Target, a bacterial toxin 35 domain-containing protein from Bacillota: MEVKKSNHHWEKLVPDKNWGKIKEMIIDVVQNGADIPYKSVSSRVKMVNGYLVQVTYKKLPDGTIRISDAWVK

Starting binder, a nanobody: EVQLAESGGGLVEPGGSLRLSCAASGRTFDIYDMGWGRQAPGKQRELVATIVQSGVELYVDSVKGRFTISRDNAKNTVYLQMNSLKPEDTAVYYCNAIESLSPGSDGQSWGQGTQVTVSS

Here is the predicted structure of the unmutated complex.
């Protein structure tokens, strides 16, 4: 899974890479982050415990959001 | 490889102000998200402010309203204006650069740091 790749650096925030904790952070960024441009997709970014977390997603026609990728910058 | 050089640190009284500067060289500045991190003794280095390539500014809660990050792409320079300084802001402050369009990149650059001390 793209989100868990070593170059996504989740160990900086979640040392054991617990997927439940990672998902909670992704949800937080989607809900509370700032919109930034990123290639051809939607993206939000938020400061989380001294690190910058970026989440990319698509907004579907029915208004739902599908997560594409997420990483610690 | 981008090289980062910080300046502007020093000793200041609580409530005072400092302006940090970071000059970048070696690569074109405009492809980077730029930021400032700090490291207090015995703690891990943490980002406190970021200005992304598009110009959006992000701050940790503890500095919001007191610190302002800005960038001058023509001069390859990023600034941190620090107002209303508190003793807990004491740390070595590091400039940070991350390529904006490289998701999952290991390619962060950090400067050598400049000491900020807030003390009576």
């Amino acid at each position: 899974m793209e989100v868990k790749k070593s170059n996504h650096h989740w160990e900086k925030l979640v040392p054991d890479k617990n997927w439940g904790k990672i998902k909670e952070m992704i949800i937080d960024v989607v809900q509370n982050g700032a919109d930034i441009p990123y290639k051809s997709v939607s993206s939000r970014v938020k400061m989380v415990n001294g690190y910058l977390v970026q989440v990319t997603y698509k907004k579907l026609p029915d208004g739902t959001i599908r997560i594409s990728d997420a990483w610690v910058k | 490889e981008v090289q980062l050089a910080e300046s502007g640190g020093g000793l200041v009284e609580p409530g005072g102000s400092l302006r940090l500067s970071c000059a970048a060289s070696g690569r074109t500045f405009d492809i980077y998200d730029m930021g400032w991190g700090r490291q207090a003794p015995g703690k891990q280095r943490e980002l406190v402010a970021t200005i992304v390539q598009s110009g959006v500014e992000l701050y940790v809660d503890s500095v919001k309203g007191r610190f302002t990050i800005s960038r001058d792409n023509a001069k390859n320079t990023v600034y941190l204006q620090m107002n209303s300084l508190k003793p807990e802001d004491t740390a070595v402050y590091y400039c940070n650069a991350i390529e904006s369009l490289s998701p999952g990149s290991d390619g962060q650059s950090w400067g050598q740091g400049t000491q900020v001390t807030v003390s009576s």

The site on the target combines a hydrophobic patch (I36, V45, M47 and L52) with aromatic and polar residues, including N7, H9, Y38, W71 and K73. The nanobody's CDR2 loop and neighboring framework initially cover the patch, while CDR3 reaches target Y38, W71 and K73, and D33 in CDR1 forms a salt bridge with that lysine. Numbering runs sequentially along each chain, without an antibody scheme.

All structures and outcomes here are computed, and none has been tested in the laboratory. Each variant is compared with its parent, the best design up to that point.

## Positions 98, 101 and 104

What do I98W, L101Y and G104N do in CDR3? Predicted affinity stays about the same. W98 adds target L52 to its contact with K73, Y101 reaches target K39 as well as Y38, and N104 settles against target N7. The extra contact brings no clear benefit, so the starting design remains the parent.

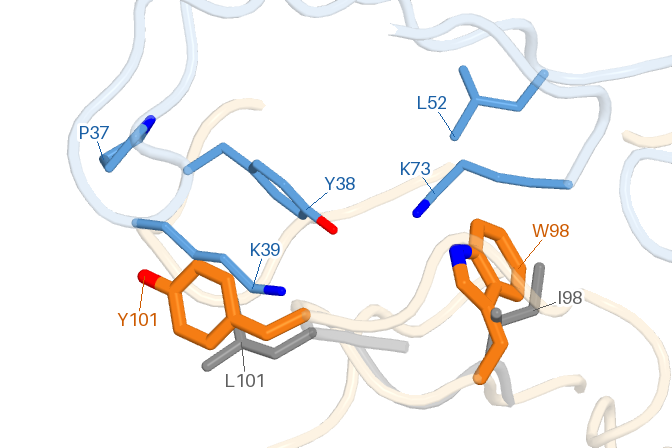
L101Y and I98W near target Y38, K39, L52 and K73, with old side chains gray, new ones orange and target residues blue. Each close-up shows one of several predicted models, with close polar atoms joined by dashes; the text counts only contacts that most of the models share.

## Positions 56 and 105

How does the binder respond to V56P in CDR2 and S105K in CDR3? Affinity is expected to change little. P56 keeps target I36 and adds A34, but K105 finds no lasting partner. Small gains elsewhere come with lost packing on target P37 and Y38, and the parent stays.

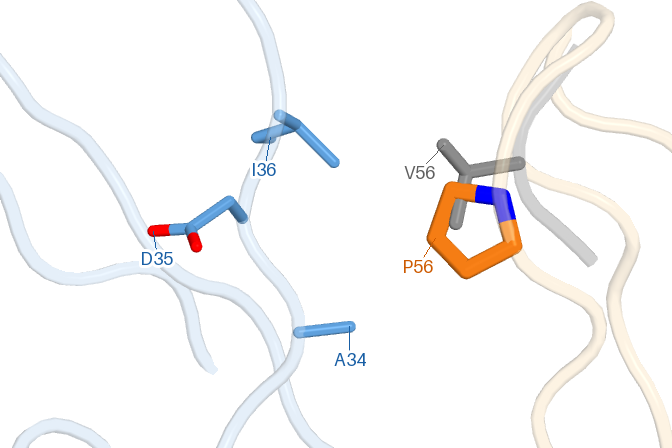
V56P beside target A34, D35 and I36.

## Positions 52 and 105

What if V52F in CDR2 is paired with S105R? Predicted affinity increases, and this variant becomes the parent. Where valine only grazed target I36, phenylalanine lies against I36, V45 and L52, while R105 rests on target N7. Better coverage of the hydrophobic patch plausibly outweighs the loss of the binder's D33 salt bridge and V60 contact, though neither substitution is tested alone.

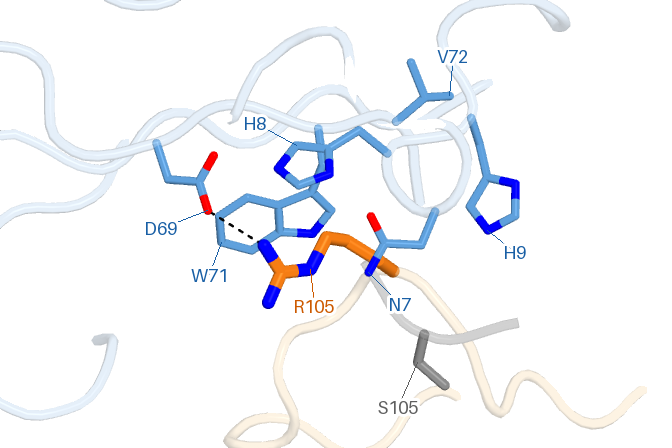
S105R near target N7, H8, H9 and W71.

## Positions 99, 100 and 108

What comes of placing three charges in CDR3 with E99R, S100D and Q108E? Predicted affinity holds roughly level, and the parent is retained. D100 forms a salt bridge with target K73, but E108 loses the hydrogen bond that glutamine made to that residue's backbone. Position 99 has no stable contact before or after. The gains and losses may cancel.

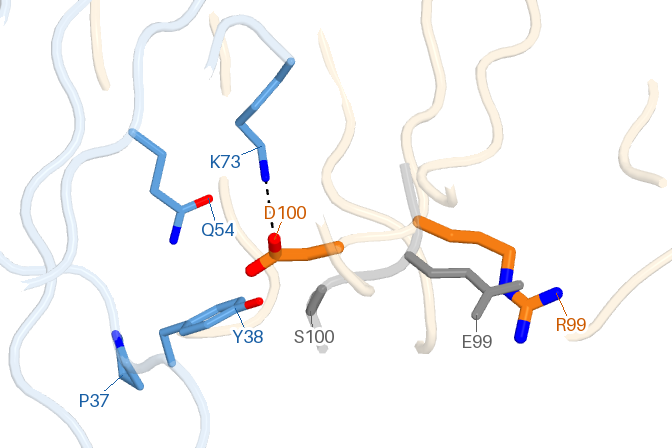
S100D and E99R with target Y38, Q54 and K73.

## Positions 52 and 101

Where do F52K and L101G lead? The pair is expected to reduce affinity sharply and is dropped. No reliable complex emerges, so the explanation rests on the parent: lysine would bring a charge to target I36, V45 and L52, and glycine removes the side chain resting on target Y38. Either could be costly.

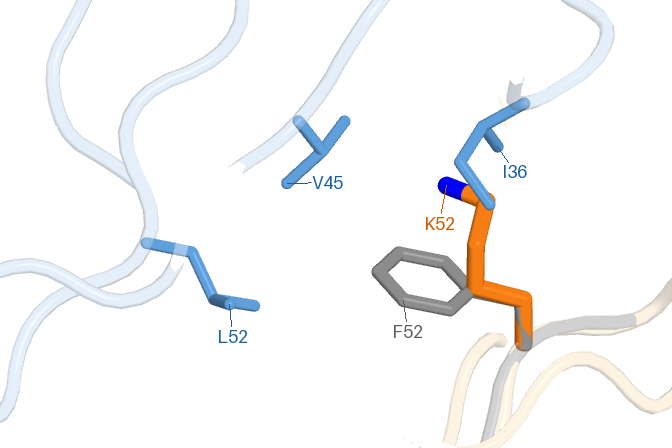
F52K laid onto the parent's pose, beside target I36, V45 and L52.

## Positions 52, 54 and 59

How does CDR2 take F52V, S54F and Y59R together? Predicted affinity decreases steeply, and the binder's placement becomes uncertain. Valine gives up the ring on the hydrophobic patch, phenylalanine may crowd target P37, and arginine puts a charge near target M47. Their effects cannot be separated, and none is kept.

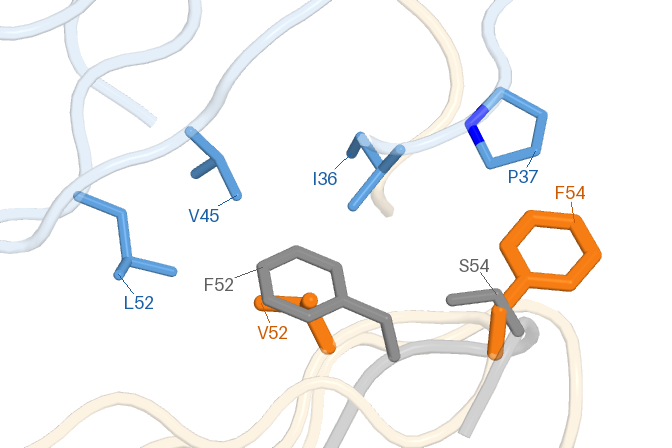
F52V and S54F near target I36, P37, V45 and L52.

## Position 58

What happens with L58Y alone, in CDR2? A large decrease in affinity is predicted, with no dependable binding geometry. The parent's leucine sits against target V45, and a rigid ring with a polar tip probably fits that spot poorly. Leucine stays.

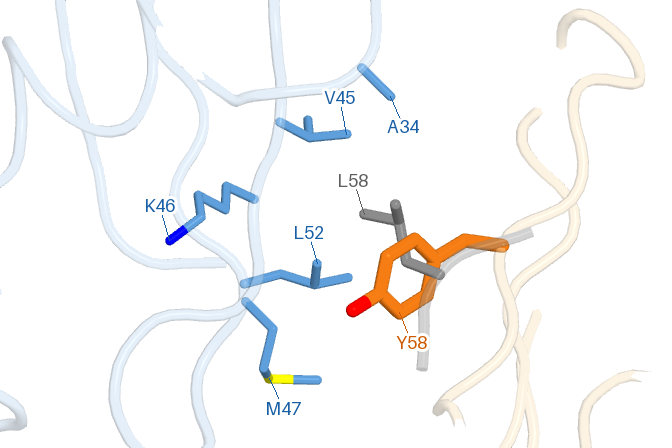
L58Y near target V45, K46 and M47.

## Positions 52 and 54

What is the effect of two valines, F52V and S54V? They are expected to reduce affinity and are set aside. V52 only brushes target I36 and V45. Although V54 touches target I36 as well as P37, and the binder's D33 and V60 contacts return, its L47, V56 and L101 each lose a contact. This is consistent with phenylalanine being useful at 52.

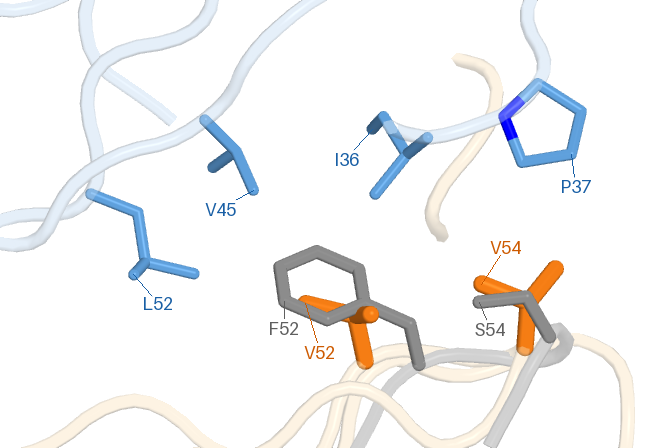
F52V and S54V beside target I36, P37, V45 and L52.

## Positions 104 to 106

How does CDR3 fare with G104W, R105Y and D106T? Predicted affinity decreases, so the parent stands. W104 takes over the contact with target N7, leaving Y105 without a partner. T106 loses aspartate's hydrogen bond to target H9, and binder I98 leaves target K73. The added rings seem to offer too little in return.

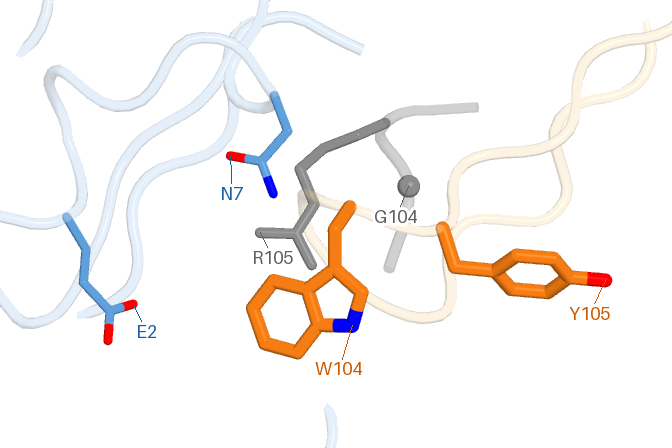
G104W and R105Y near target E2 and N7, with the old binder laid onto the new pose.

## Positions 50 and 103

What follows from T50I in CDR2 and P103S in CDR3? Affinity is expected to fall greatly, and the variant, which cannot be placed reliably, is discarded. The parent's T50 touches target L52, where isoleucine may be too bulky. P103 only skims target Y38 and W71, but replacing it could loosen the loop.

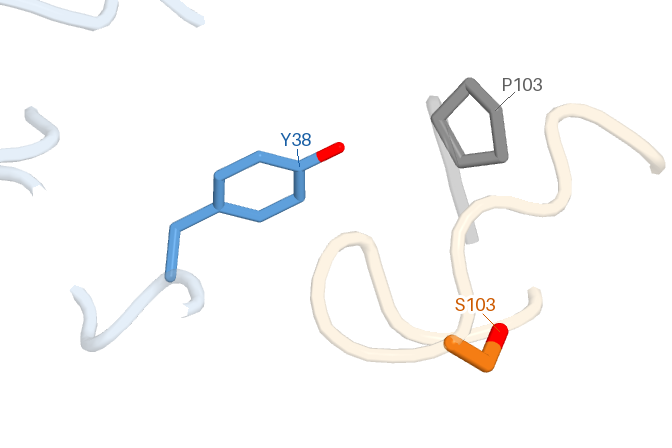
P103S laid onto the parent's pose, next to target Y38.

## Arginine at 58

How does the single substitution L58R compare with the parent? Predicted affinity drops sharply, no convincing complex forms, and leucine is kept. Arginine would bring a long, charged side chain against target V45. Taken with L58Y, this suggests a spot suited to a compact, nonpolar residue.

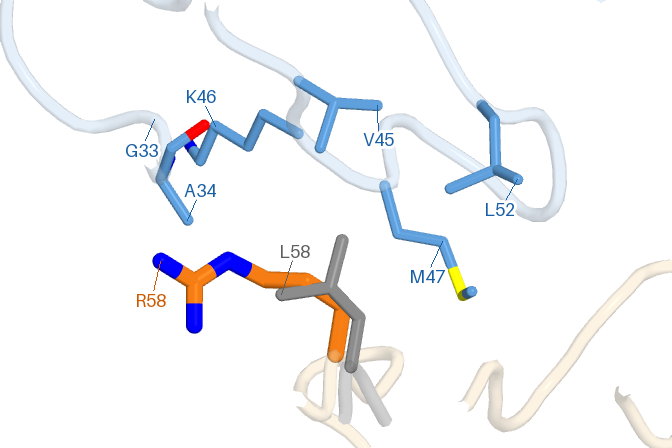
L58R near target V45, K46, M47 and L52.

## Positions 52, 98 and 103

What do F52W, I98K and P103A produce? They are expected to reduce affinity greatly and are not adopted. With the pose unresolved, the causes are conjecture: tryptophan may overfill the space by target I36 and V45, lysine may repel target K73, and alanine may relax CDR3.

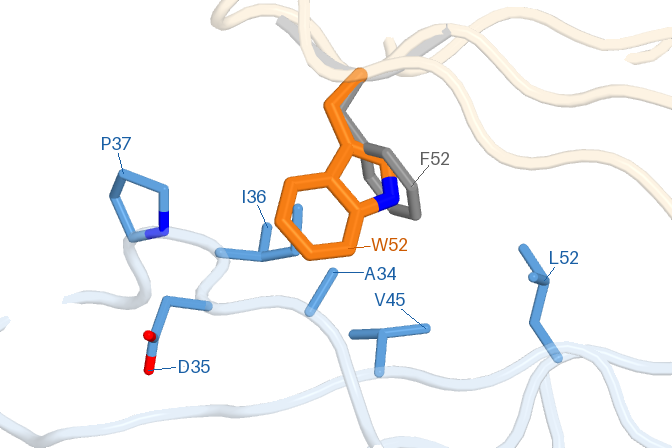
F52W laid onto the parent's pose, near target I36, V45 and L52.

## Positions 52, 58 and 105

What about F52Y, L58R and R105N? Predicted affinity is far lower, the interface is uncertain, and the parent is unchanged. L58R does this by itself, so the variant says little about adding a hydroxyl at 52 or shortening the side chain beside target N7.

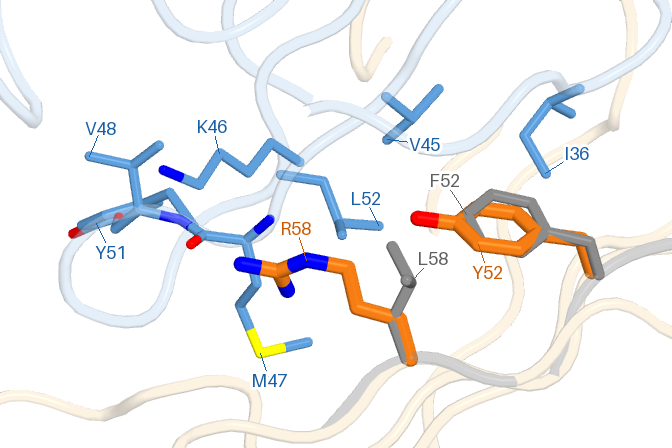
L58R and F52Y laid onto the parent's pose, near target I36, V45, M47 and L52.

## Position 100

What does S100D do by itself? It is expected to enhance affinity and is carried forward. Serine hardly reached target Y38, whereas aspartate packs against it and forms a salt bridge with target K73. Binder D106 now also pairs with K73 and hydrogen-bonds to target W71. These polar gains appear to outweigh packing lost by binder F52, I98 and L101. Earlier, E99R or Q108E may have masked the benefit.

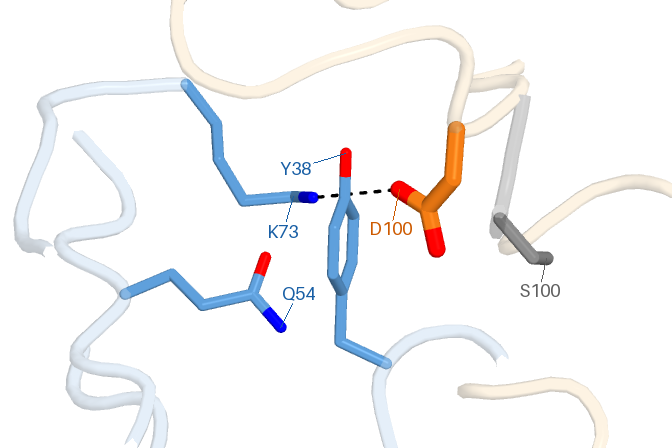
S100D beside target Y38, Q54 and K73.

## Positions 31, 99 and 106

What happens when I31D in CDR1 joins E99R and D106F in CDR3? Predicted affinity increases, making this the new parent. F106 trades aspartate's hydrogen bond and salt bridge for packing on target H9 and K73, and binder I98 returns to K73. With binder D100 available to balance the lysine's charge, a ring may be more useful than a second acid. D31 and R99 make no persistent target contact, though indirect contributions remain possible.

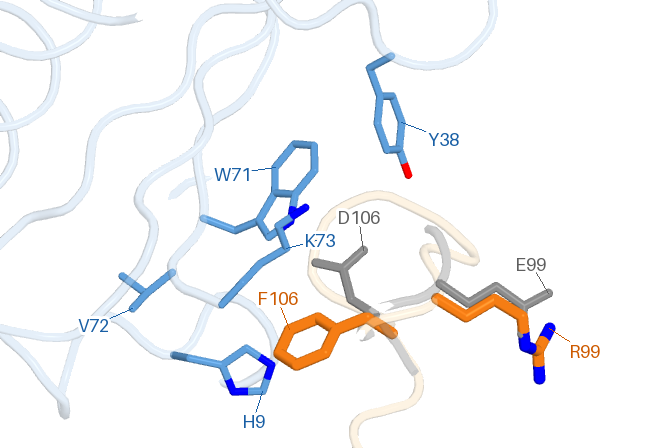
D106F and E99R with target H9, Y38, W71 and K73.

## Positions 52 and 100

How do F52Y and D100L affect this parent? A steep decrease in affinity is predicted, with no trustworthy pose, and both are dropped. Leucine cannot form the salt bridge with target K73, and tyrosine would bring a hydroxyl toward target I36 and V45. Either or both may be responsible.

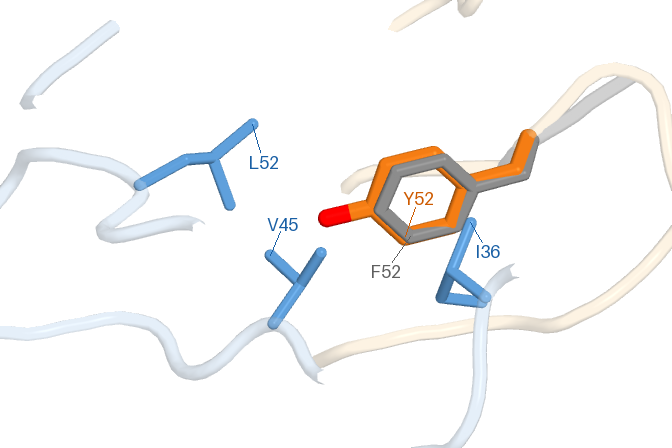
F52Y laid onto the parent's pose, beside target I36, V45 and L52.

## The resulting design

The best design carries I31D, V52F, E99R, S100D, S105R and D106F. Its predicted affinity is far higher than that of the starting nanobody, and its interface is modelled with confidence.

Final sequence: EVQLAESGGGLVEPGGSLRLSCAASGRTFDDYDMGWGRQAPGKQRELVATIFQSGVELYVDSVKGRFTISRDNAKNTVYLQMNSLKPEDTAVYYCNAIRDLSPGRFGQSWGQGTQVTVSS

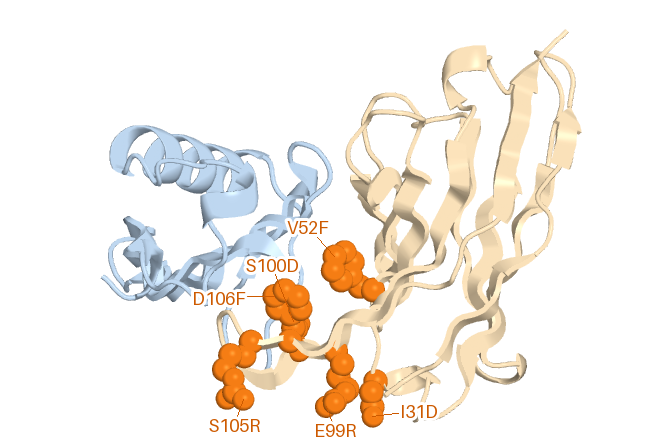
The final complex, with the target pale blue, the binder pale orange and side chains that differ from the start as orange spheres.

The predictions favor a binder that covers the target's hydrophobic patch with well-fitted nonpolar side chains: F52 on target I36 and V45, V56 on I36, L58 on V45, and framework L47 on M47 and L52. In CDR3 they favor an acid at 100 to pair with target K73, with binder I98 and F106 packing around that lysine. Binder P103 rests on target Y38 and W71, while the loop's backbone hydrogen-bonds to target H9, Y38 and K39.

The clearest substitutions to avoid are tyrosine and arginine at binder position 58. Every variant that replaces F52, P103 or D100 also has lower predicted affinity, though always alongside other substitutions, so these residues are best kept. Extra bulk in CDR3 does not reliably help, and fit and charge pairing appear to matter more.